# Antibody substitutions against a transglycosylase SLT domain

The surface covered by the binder consists of helices and adjoining loops of a transglycosylase SLT domain-containing protein from the Patescibacteria group. It mixes acidic, basic and nonpolar side chains. All structures and binding outcomes here are predicted by computation, and none is measured.

Target sequence: MSATILVESSGKPRAFNEKSRAAGLMQIRQIALEQVREAYPHERFSNNLFNPDNNIKVGVAYLTYLVEEYEIKNHDALAVSFSSGPIKGKRFSRKPTKNEYVHRIKKMIRLLTN

Starting antibody Fv: VH: QVQLVQSGAEVKKPGESVKVSCKASGYSFLGYLIHWVRQAPGQGLEWMGWILPSDGDTQYNEKFKGRVTITADKSTSTAYMELSSLRSEDTAVYYCARLLRLSSYWGQGTTVTVSS VL: DIQMTQSPSSLSASVGDRVTITCKASQNIGSYVAWYQQKPGKAPKLLISSFNRLQSGVPSRFSGSGSGTDFTLTISSLQPEDFATYFCQQNNLDYSTFGQGTKVEIK

Structure prediction before any mutation:
């Protein structure tokens, strides 16, 4: 959790990536919000991805969703899945990369999945 | 609510091609695989392939060996399956589906009849 | 590739009977089995996901069990609306494979 926040946003709740349209502390994309709302309809997730508590709630739910729906348990694949989507992350699990961003995410995701 | 609405029935001759459409609504089209599955009369379900609409990545059942092409149009939230070099054994109901481990949604099916 | 073999291919049963359908995967697939019901002229309907997770709105007489390579769908007391064809499915996200189906007919 904390490591994801540091890599994604450097701890800045208003962070926004113009290319990916990722928002907030964990750099949540709109598709992740929509997926967790469909998967966990009894939980409340607001549209405000710049609210720190909501952003983290959505991010944690999304990691849970990746494990439950796509069975992504490998730390490398989970890091890729969080940044690039579950299909790429699932297919990545056997072909590691030297991408520094993915490397940082991998260490952080390990903490969240233990 | 998730809906997948397919194009209407088609009658084709051997050697022709067919292109079936699948319009998605009620969910984020780009974020989920769209699968194509067919069912010959009185037979089981046969998986044909999938597409991820966001980047056009596809996977195909090797049985169809280059006869099937799956595409998606992001602007209309519509997936397409084209089957070429049709044979009589391609007579089937063709379904598009959003298949997840925890849920599934199916189109109504498109009957394709291949006869001389 | 993973193959799914169902047994039996058809069966005849009466209302109230206990019905058991089996599905065998050609290799260990963990818990990635779904069960579908299909009635004539209709798309398949998901009954059970993750080998034993009953879908919302599906009656509790339906249950799933198994692990690894051997999976079972059970209908504890067959009802008139349960006469249909049943399919097992694996989905590993690279591809999906269906069993050939089991037709449940009225005796």
């Amino acid at each position: 959790m904390s490591a994801t926040i540091l890599v994604e946003s450097s701890g800045k709740p208003r962070a926004f990536n113009e290319k990916s349209r990722a928002a907030g502390l964990m750099q949540i994309r709109q598709i992740a919000l929509e997926q967790v709302r469909e998967a966990y309809p009894h939980e409340r997730f607001s549209n405000n991805l710049f609210n720190p508590d909501n952003n983290i709630k959505v991010g944690v739910a999304y990691l849970t969703y990746l494990v439950e729906e796509y069975e992504i348990k490998n730390h490398d694949a989970l890091a890729v899945s969080f940044s690039s989507g579950p299909i790429k992350g699932k297919r990545f699990s056997r072909k590691p990369t030297k991408n520094e961003y993915v490397h940082r995410i991998k260490k952080m995701i390990r903490l969240l999945t233990n | 609510q998730v809906q997948l609405v397919q194009s209407g029935a088609e009658v084709k001759k051997p050697g022709e091609s067919v292109k079936v459409s699948c319009k998605a609504s009620g969910y984020s089209f780009l974020g989920y695989l769209i699968h194509w599955v067919r069912q010959a009369p009185g037979q089981g379900l046969e998986w044909m392939g999938w597409i991820l609409p966001s980047d056009g990545d596809t996977q195909y059942n090797e049985k169809f060996k280059g006869r099937v092409t799956i595409t998606a149009d992001k602007s209309t939230s519509t997936a397409y399956m084209e089957l070429s070099s049709l044979r009589s054994e391609d007579t089937a109901v063709y379904y598009c589906a959003r298949l997840l481990r925890l849920s599934s949604y199916w189109g109504q099916g498109t009957t394709v009849t291949v006869s001389s | 590739d993973i193959q799914m073999t169902q047994s039996p291919s058809s069966l005849s049963a009466s209302v109230g009977d206990r019905v058991t359908i089996t599905c065998k995967a050609s290799q260990n697939i963990g818990s990635y089995v779904a069960w579908y019901q299909q009635k004539p002229g209709k798309a398949p309907k998901l009954l059970i996901s993750s080998f034993n997770r009953l879908q919302s709105g599906v009656p509790s007489r339906f249950s799933g069990s198994g692990s690894g390579t051997d999976f079972t769908l059970t209908i504890s007391s067959l009802q008139p609306e349960d006469f249909a064809t049943y399919f097992c499915q694996q989905n590993n996200l690279d591809y999906s494979t269906f069993g050939q189906g089991t037709k449940v007919e009225i005796k």

Numbering is sequential along each chain. The starting design, which the prediction cannot place reliably on the target, serves as the first running best.

## Heavy-chain L33->R and D55->R

With heavy-chain L33->R in CDR-H1 and D55->R in CDR-H2, the variant comes out behind in the prediction. Both substitutions add positive charge, but neither design has a dependable pose, so contacts cannot explain the result. The starting design stays.

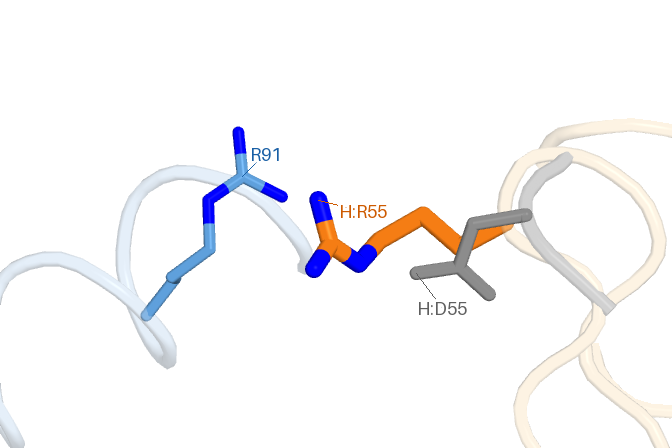
Heavy-chain D55->R near target R91, with the old binder laid onto the new pose; close-ups show old side chains in gray, new ones in orange and target residues in blue. Throughout, dashed lines are the polar contacts of just the one model drawn; a bond that most other predictions lack is treated as absent in the text.

## Heavy-chain S28->D

Heavy-chain S28->D leaves predicted affinity about the same. The binding position remains uncertain with this added carboxylate in CDR-H1, and the substitution is not kept.

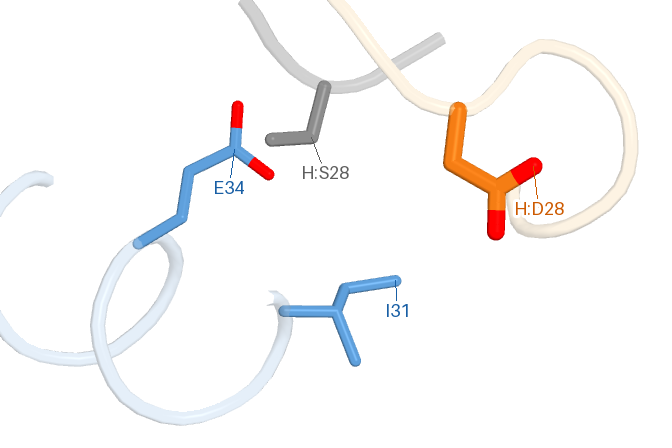
Heavy-chain S28->D with target I31 and E34.

## Heavy-chain G31->Y and light-chain L93->F

The variant combining heavy-chain G31->Y and light-chain L93->F outperforms the starting design in silico, and a credible pose emerges. Heavy-chain Y31 in CDR-H1 rests on target I31, while light-chain F93 in CDR-L3 lies against target I87 and K90. Aromatic rings offer broad surfaces to isoleucine and to the hydrocarbon stem of lysine, which plausibly anchors the antibody. Their separate contributions are unknown, and both enter the running best.

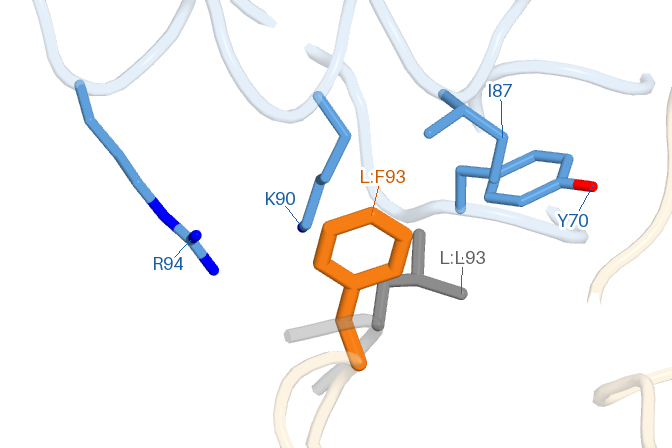
Light-chain L93->F with target Y70, I87, K90 and R94.

## Heavy-chain D55->E and D57->S

Predicted affinity decreases with heavy-chain D55->E and D57->S. In the running best, both CDR-H2 aspartates form salt bridges with target R91, and D57 also packs against it. In the variant, heavy-chain E55 only grazes target K88, and heavy-chain S57 only grazes target R91. The lost charge pairing probably outweighs a new hydrogen bond from heavy-chain Y105 to target E38. Both aspartates are retained.

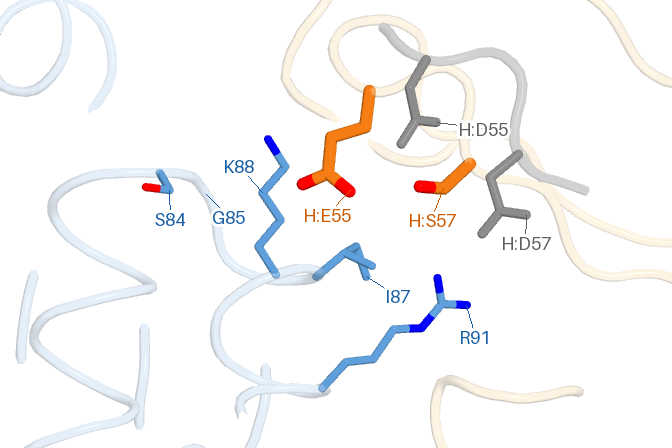
Heavy-chain D55->E and D57->S with target S84, G85, I87, K88 and R91.

## Heavy-chain L52->F

Heavy-chain L52->F is expected to enhance affinity and is carried forward. Leucine and phenylalanine at this CDR-H2 position both contact target I87, so a new partner does not account for the gain. The larger, flatter ring may cover that nonpolar side chain more fully.

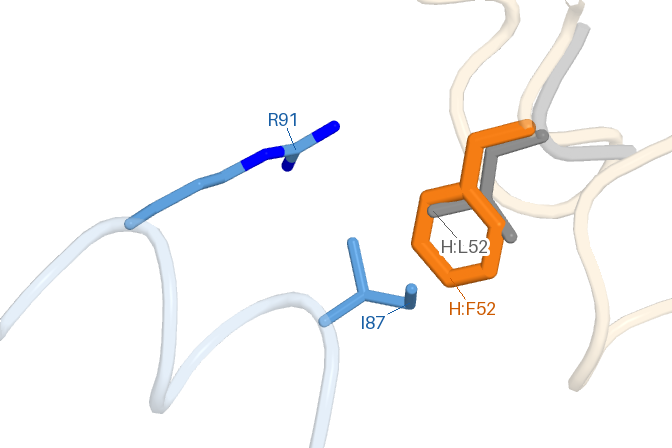
Heavy-chain L52->F with target I87 and R91.

## Heavy-chain Y32->M and L33->F

Heavy-chain Y32->M and L33->F together score far below the running best. Beforehand, heavy-chain Y32 lies against target Q35 and heavy-chain L33 against target I87; afterward, the antibody cannot be placed reliably. Removing one ring and adding another next door may disturb the fit of CDR-H1, though either substitution could be responsible. Both are dropped.

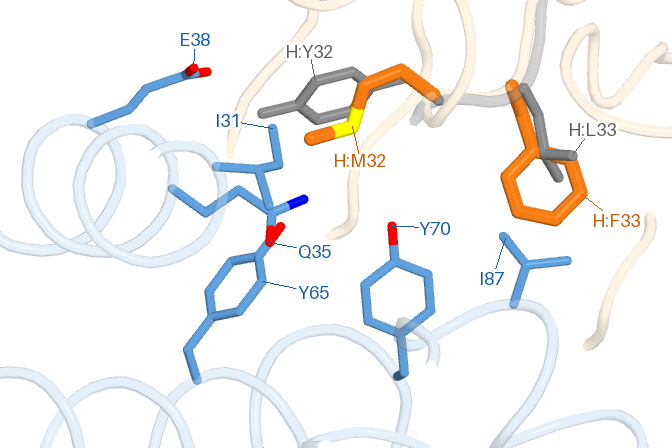
Heavy-chain Y32->M and L33->F, with the variant laid onto the earlier design's pose, beside target I31, Q35, E38, Y65, Y70 and I87.

## Heavy-chain Y27->F and S103->T

With heavy-chain Y27->F and S103->T, predicted affinity increases. Heavy-chain position 27 in CDR-H1 makes only marginal contact with target E34, with or without its hydroxyl. In CDR-H3, T103 preserves the serine's hydrogen bond to target E38 and adds packing against that residue. Threonine's extra methyl group is a plausible contributor, although the pair is not separated. Both join the running best.

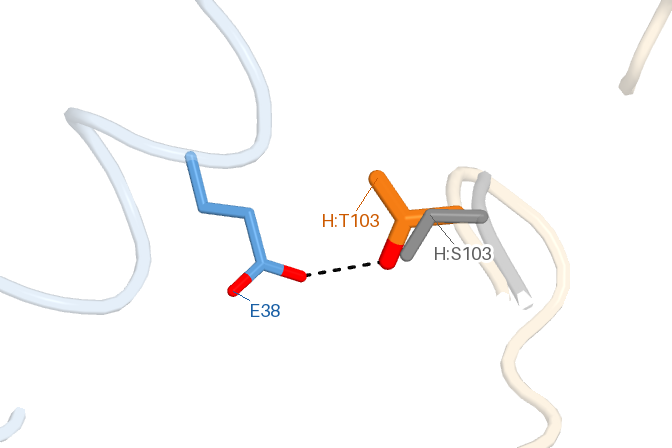
Heavy-chain S103->T with target E38.

## Heavy-chain F52->N and T103->E

The pair of heavy-chain substitutions F52->N and T103->E comes out far behind in the prediction. Heavy-chain F52, which by now packs against target R91 as well as I87, gives way to a small amide that scarcely reaches either. Heavy-chain E103 loses the threonine's hydrogen bond and packing with target E38, and may repel that like-charged residue.

Packing also disappears between heavy-chain L102 and target E69, and between light-chain F93 and target R94, suggesting a wider loosening. Neither substitution is kept.

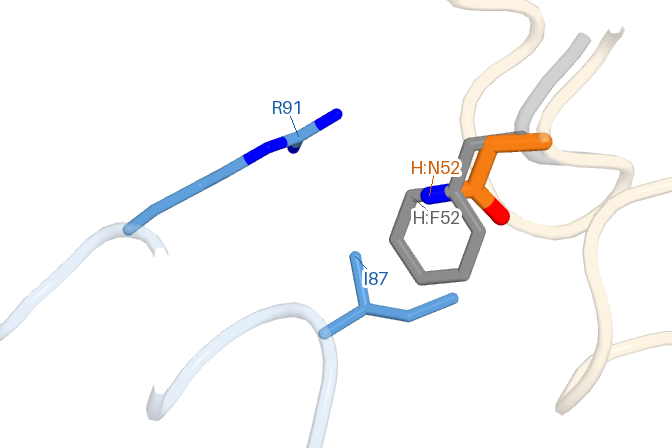
Heavy-chain F52->N with target I87 and R91.

## Heavy-chain L100->Y

Heavy-chain L100->Y underperforms in silico by a wide margin, despite local gains. The CDR-H3 tyrosine keeps the leucine's contact with target E69 and adds packing and a hydrogen bond with target Y70. Heavy-chain Y105 also gains a hydrogen bond to target E38.

However, heavy-chain T103 loses its hydrogen bond to target E38, heavy-chain F52 its packing with target R91, and light-chain F93 its packing with target R94. The bulky ring appears to make room at the expense of the surrounding interface, and leucine stays.

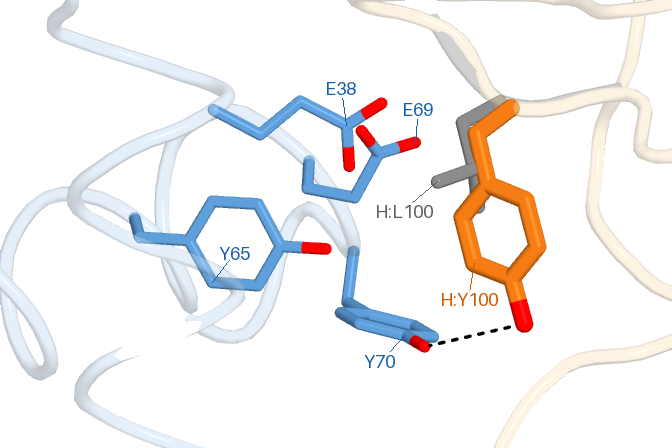
Heavy-chain L100->Y with target E38, Y65, E69 and Y70.

## Heavy-chain L100->D and Y105->Q

Heavy-chain L100->D with Y105->Q is expected to reduce affinity sharply, and the pose becomes unreliable. Aspartate puts a negative charge where leucine lies against target E69, which could cause repulsion. Heavy-chain Y105 only brushes target E38 in the running best, but it may support the shape of CDR-H3. The effects cannot be separated, and the variant is discarded.

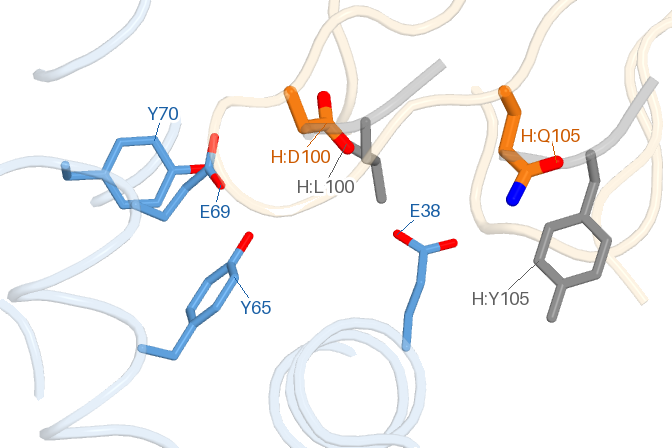
Heavy-chain L100->D and Y105->Q with target E38, Y65, E69 and Y70.

## Heavy-chain Y31->S and Y32->N

The variant carrying heavy-chain Y31->S and Y32->N scores far below the running best and has no trustworthy pose. In the running best, heavy-chain Y31 covers target I31 and G85, while heavy-chain Y32 packs against target I31 and Q35 and hydrogen-bonds to the latter. Serine and asparagine can form hydrogen bonds but probably lack the reach and surface of these rings. Both tyrosines remain.

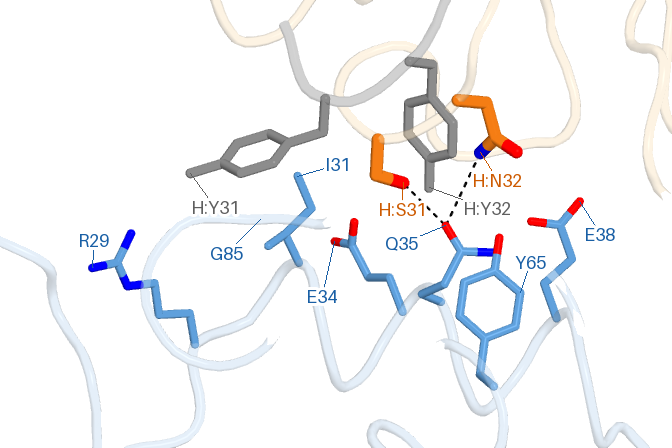
Heavy-chain Y31->S and Y32->N with target R29, I31, E34, Q35, E38, Y65 and G85.

## Heavy-chain R98->N

Predicted affinity decreases steeply with heavy-chain R98->N alone. The CDR-H3 arginine forms a salt bridge with target E38, whereas the variant with the shorter, neutral asparagine cannot be positioned with confidence. This suggests that the charge pair helps hold the binding geometry, and arginine is retained.

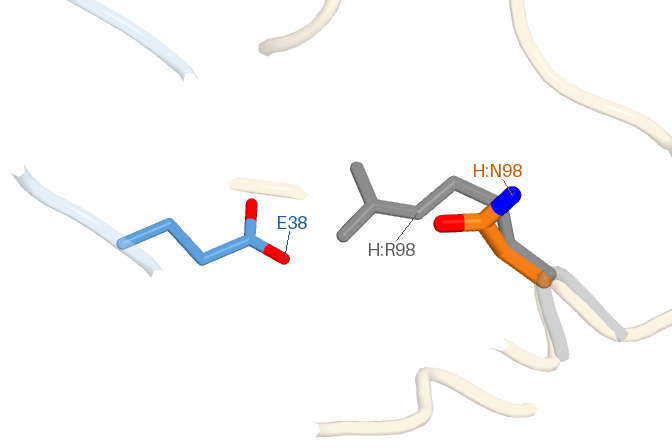
Heavy-chain R98->N, with the variant laid onto the earlier design's pose, beside target E38.

## Heavy-chain L100->M

Heavy-chain L100->M comes out roughly level in the prediction. Methionine contacts target E69 as leucine does. Heavy-chain L102 gains packing with target E68, while heavy-chain T103 loses packing with target E38. A flexible nonpolar chain seems to fit where tyrosine and, in a paired substitution, aspartate fare poorly. With no clear gain, the running best keeps leucine.

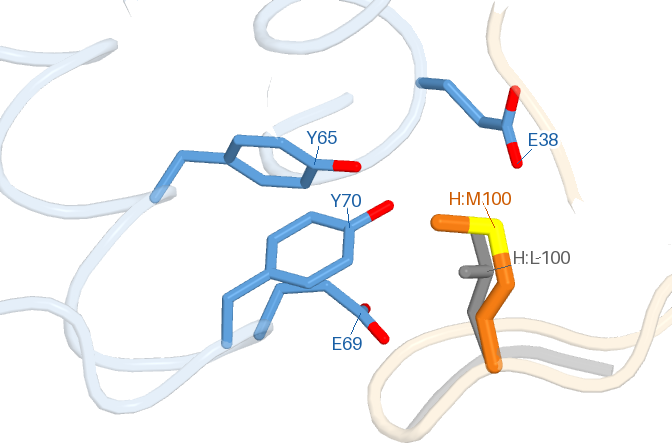
Heavy-chain L100->M with target E38, Y65, E69 and Y70.

## Heavy-chain F52->W and S54->D

Together, heavy-chain F52->W and S54->D score above the running best and are carried forward. Tryptophan keeps the phenylalanine's contacts with target I87 and R91 and extends to target K88, consistent with a larger ring covering more of this helix. Heavy-chain D54, like the serine before it, only skims target K88, though its charge may complement the basic surroundings. Neither substitution can take sole credit.

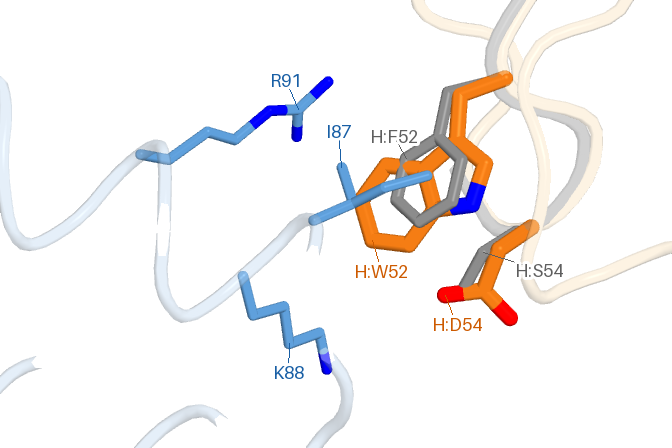
Heavy-chain F52->W and S54->D with target I87, K88 and R91.

## Heavy-chain Y32->K and W52->D

With heavy-chain Y32->K and W52->D, the variant underperforms heavily in silico. New salt bridges join heavy-chain K32 to target E38, heavy-chain D52 to target R91, and heavy-chain D54 to target K88. Heavy-chain S28 gains packing with target I31, and heavy-chain Y105 a hydrogen bond to target E38.

In exchange, heavy-chain position 32 loses its hydrogen bond to target E34 and its packing with target Q35. Heavy-chain position 52 still contacts target I87 but no longer packs against K88 or R91. Heavy-chain S28 loses a hydrogen bond to target E34, and heavy-chain T103 its hydrogen bond and packing with target E38. The added charge pairs apparently cannot replace the fit provided by the rings, so the variant is dropped.

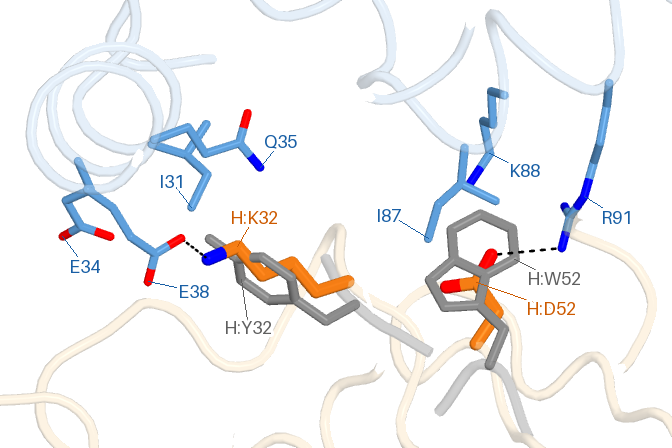
Heavy-chain Y32->K and W52->D with target I31, E34, Q35, E38, I87, K88 and R91.

## Heavy-chain D55->E

Heavy-chain D55->E on its own leaves predicted affinity essentially unchanged and is not adopted. Glutamate preserves the salt bridge with target R91. The earlier decline with heavy-chain D55->E and D57->S may therefore reflect the loss of D57 or the combination, although the surrounding sequence has since changed.

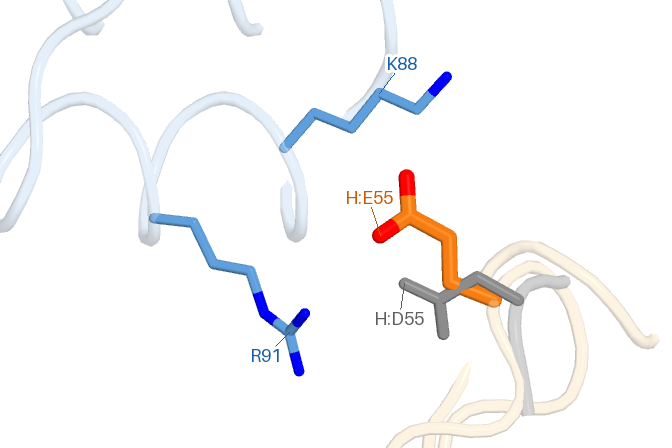
Heavy-chain D55->E with target K88 and R91.

## The resulting design

The best design overall carries heavy-chain Y27->F, G31->Y, L52->W, S54->D and S103->T, plus light-chain L93->F. It comes out far ahead of the starting design in the prediction, with a confidently modelled interface.

Final sequence: VH: QVQLVQSGAEVKKPGESVKVSCKASGFSFLYYLIHWVRQAPGQGLEWMGWIWPDDGDTQYNEKFKGRVTITADKSTSTAYMELSSLRSEDTAVYYCARLLRLTSYWGQGTTVTVSS VL: DIQMTQSPSSLSASVGDRVTITCKASQNIGSYVAWYQQKPGKAPKLLISSFNRLQSGVPSRFSGSGSGTDFTLTISSLQPEDFATYFCQQNNFDYSTFGQGTKVEIK

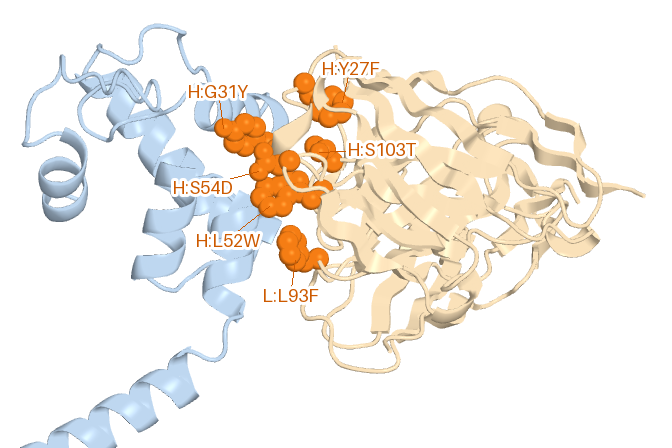
The whole final complex, with the target in pale blue, the binder in pale orange and side chains that differ from the start as orange spheres.

## What the predictions favor on this target

The predictions favor aromatic coverage of the target's isoleucines and their neighbors. Heavy-chain Y31 covers target I31 and G85 and hydrogen-bonds to R29, while heavy-chain Y32 engages target E34 and Q35. Heavy-chain L33, heavy-chain W52 and light-chain F93 surround target I87, with the rings extending onto nearby lysines and arginines.

Complementary charges accompany this packing. Target E38 pairs with heavy-chain R98 and accepts a hydrogen bond from the small hydroxyl side chain of heavy-chain T103. Target R91 pairs with acids at heavy-chain positions 55 and 57, with aspartate or glutamate serving at 55. Heavy-chain R101 pairs with target E71, heavy-chain L102 lies against target Y65 and E69, and light-chain D94 pairs with target R94, although no variant tests these positions.

Heavy-chain position 100 suits a medium-sized nonpolar residue, leucine or methionine. The predictions disfavor tyrosine there and the loss of heavy-chain R98. Paired substitutions also argue against acids at heavy-chain positions 100 and 103, and against replacing the rings at heavy-chain positions 31, 32 and 52 with polar or charged side chains, even when new salt bridges form.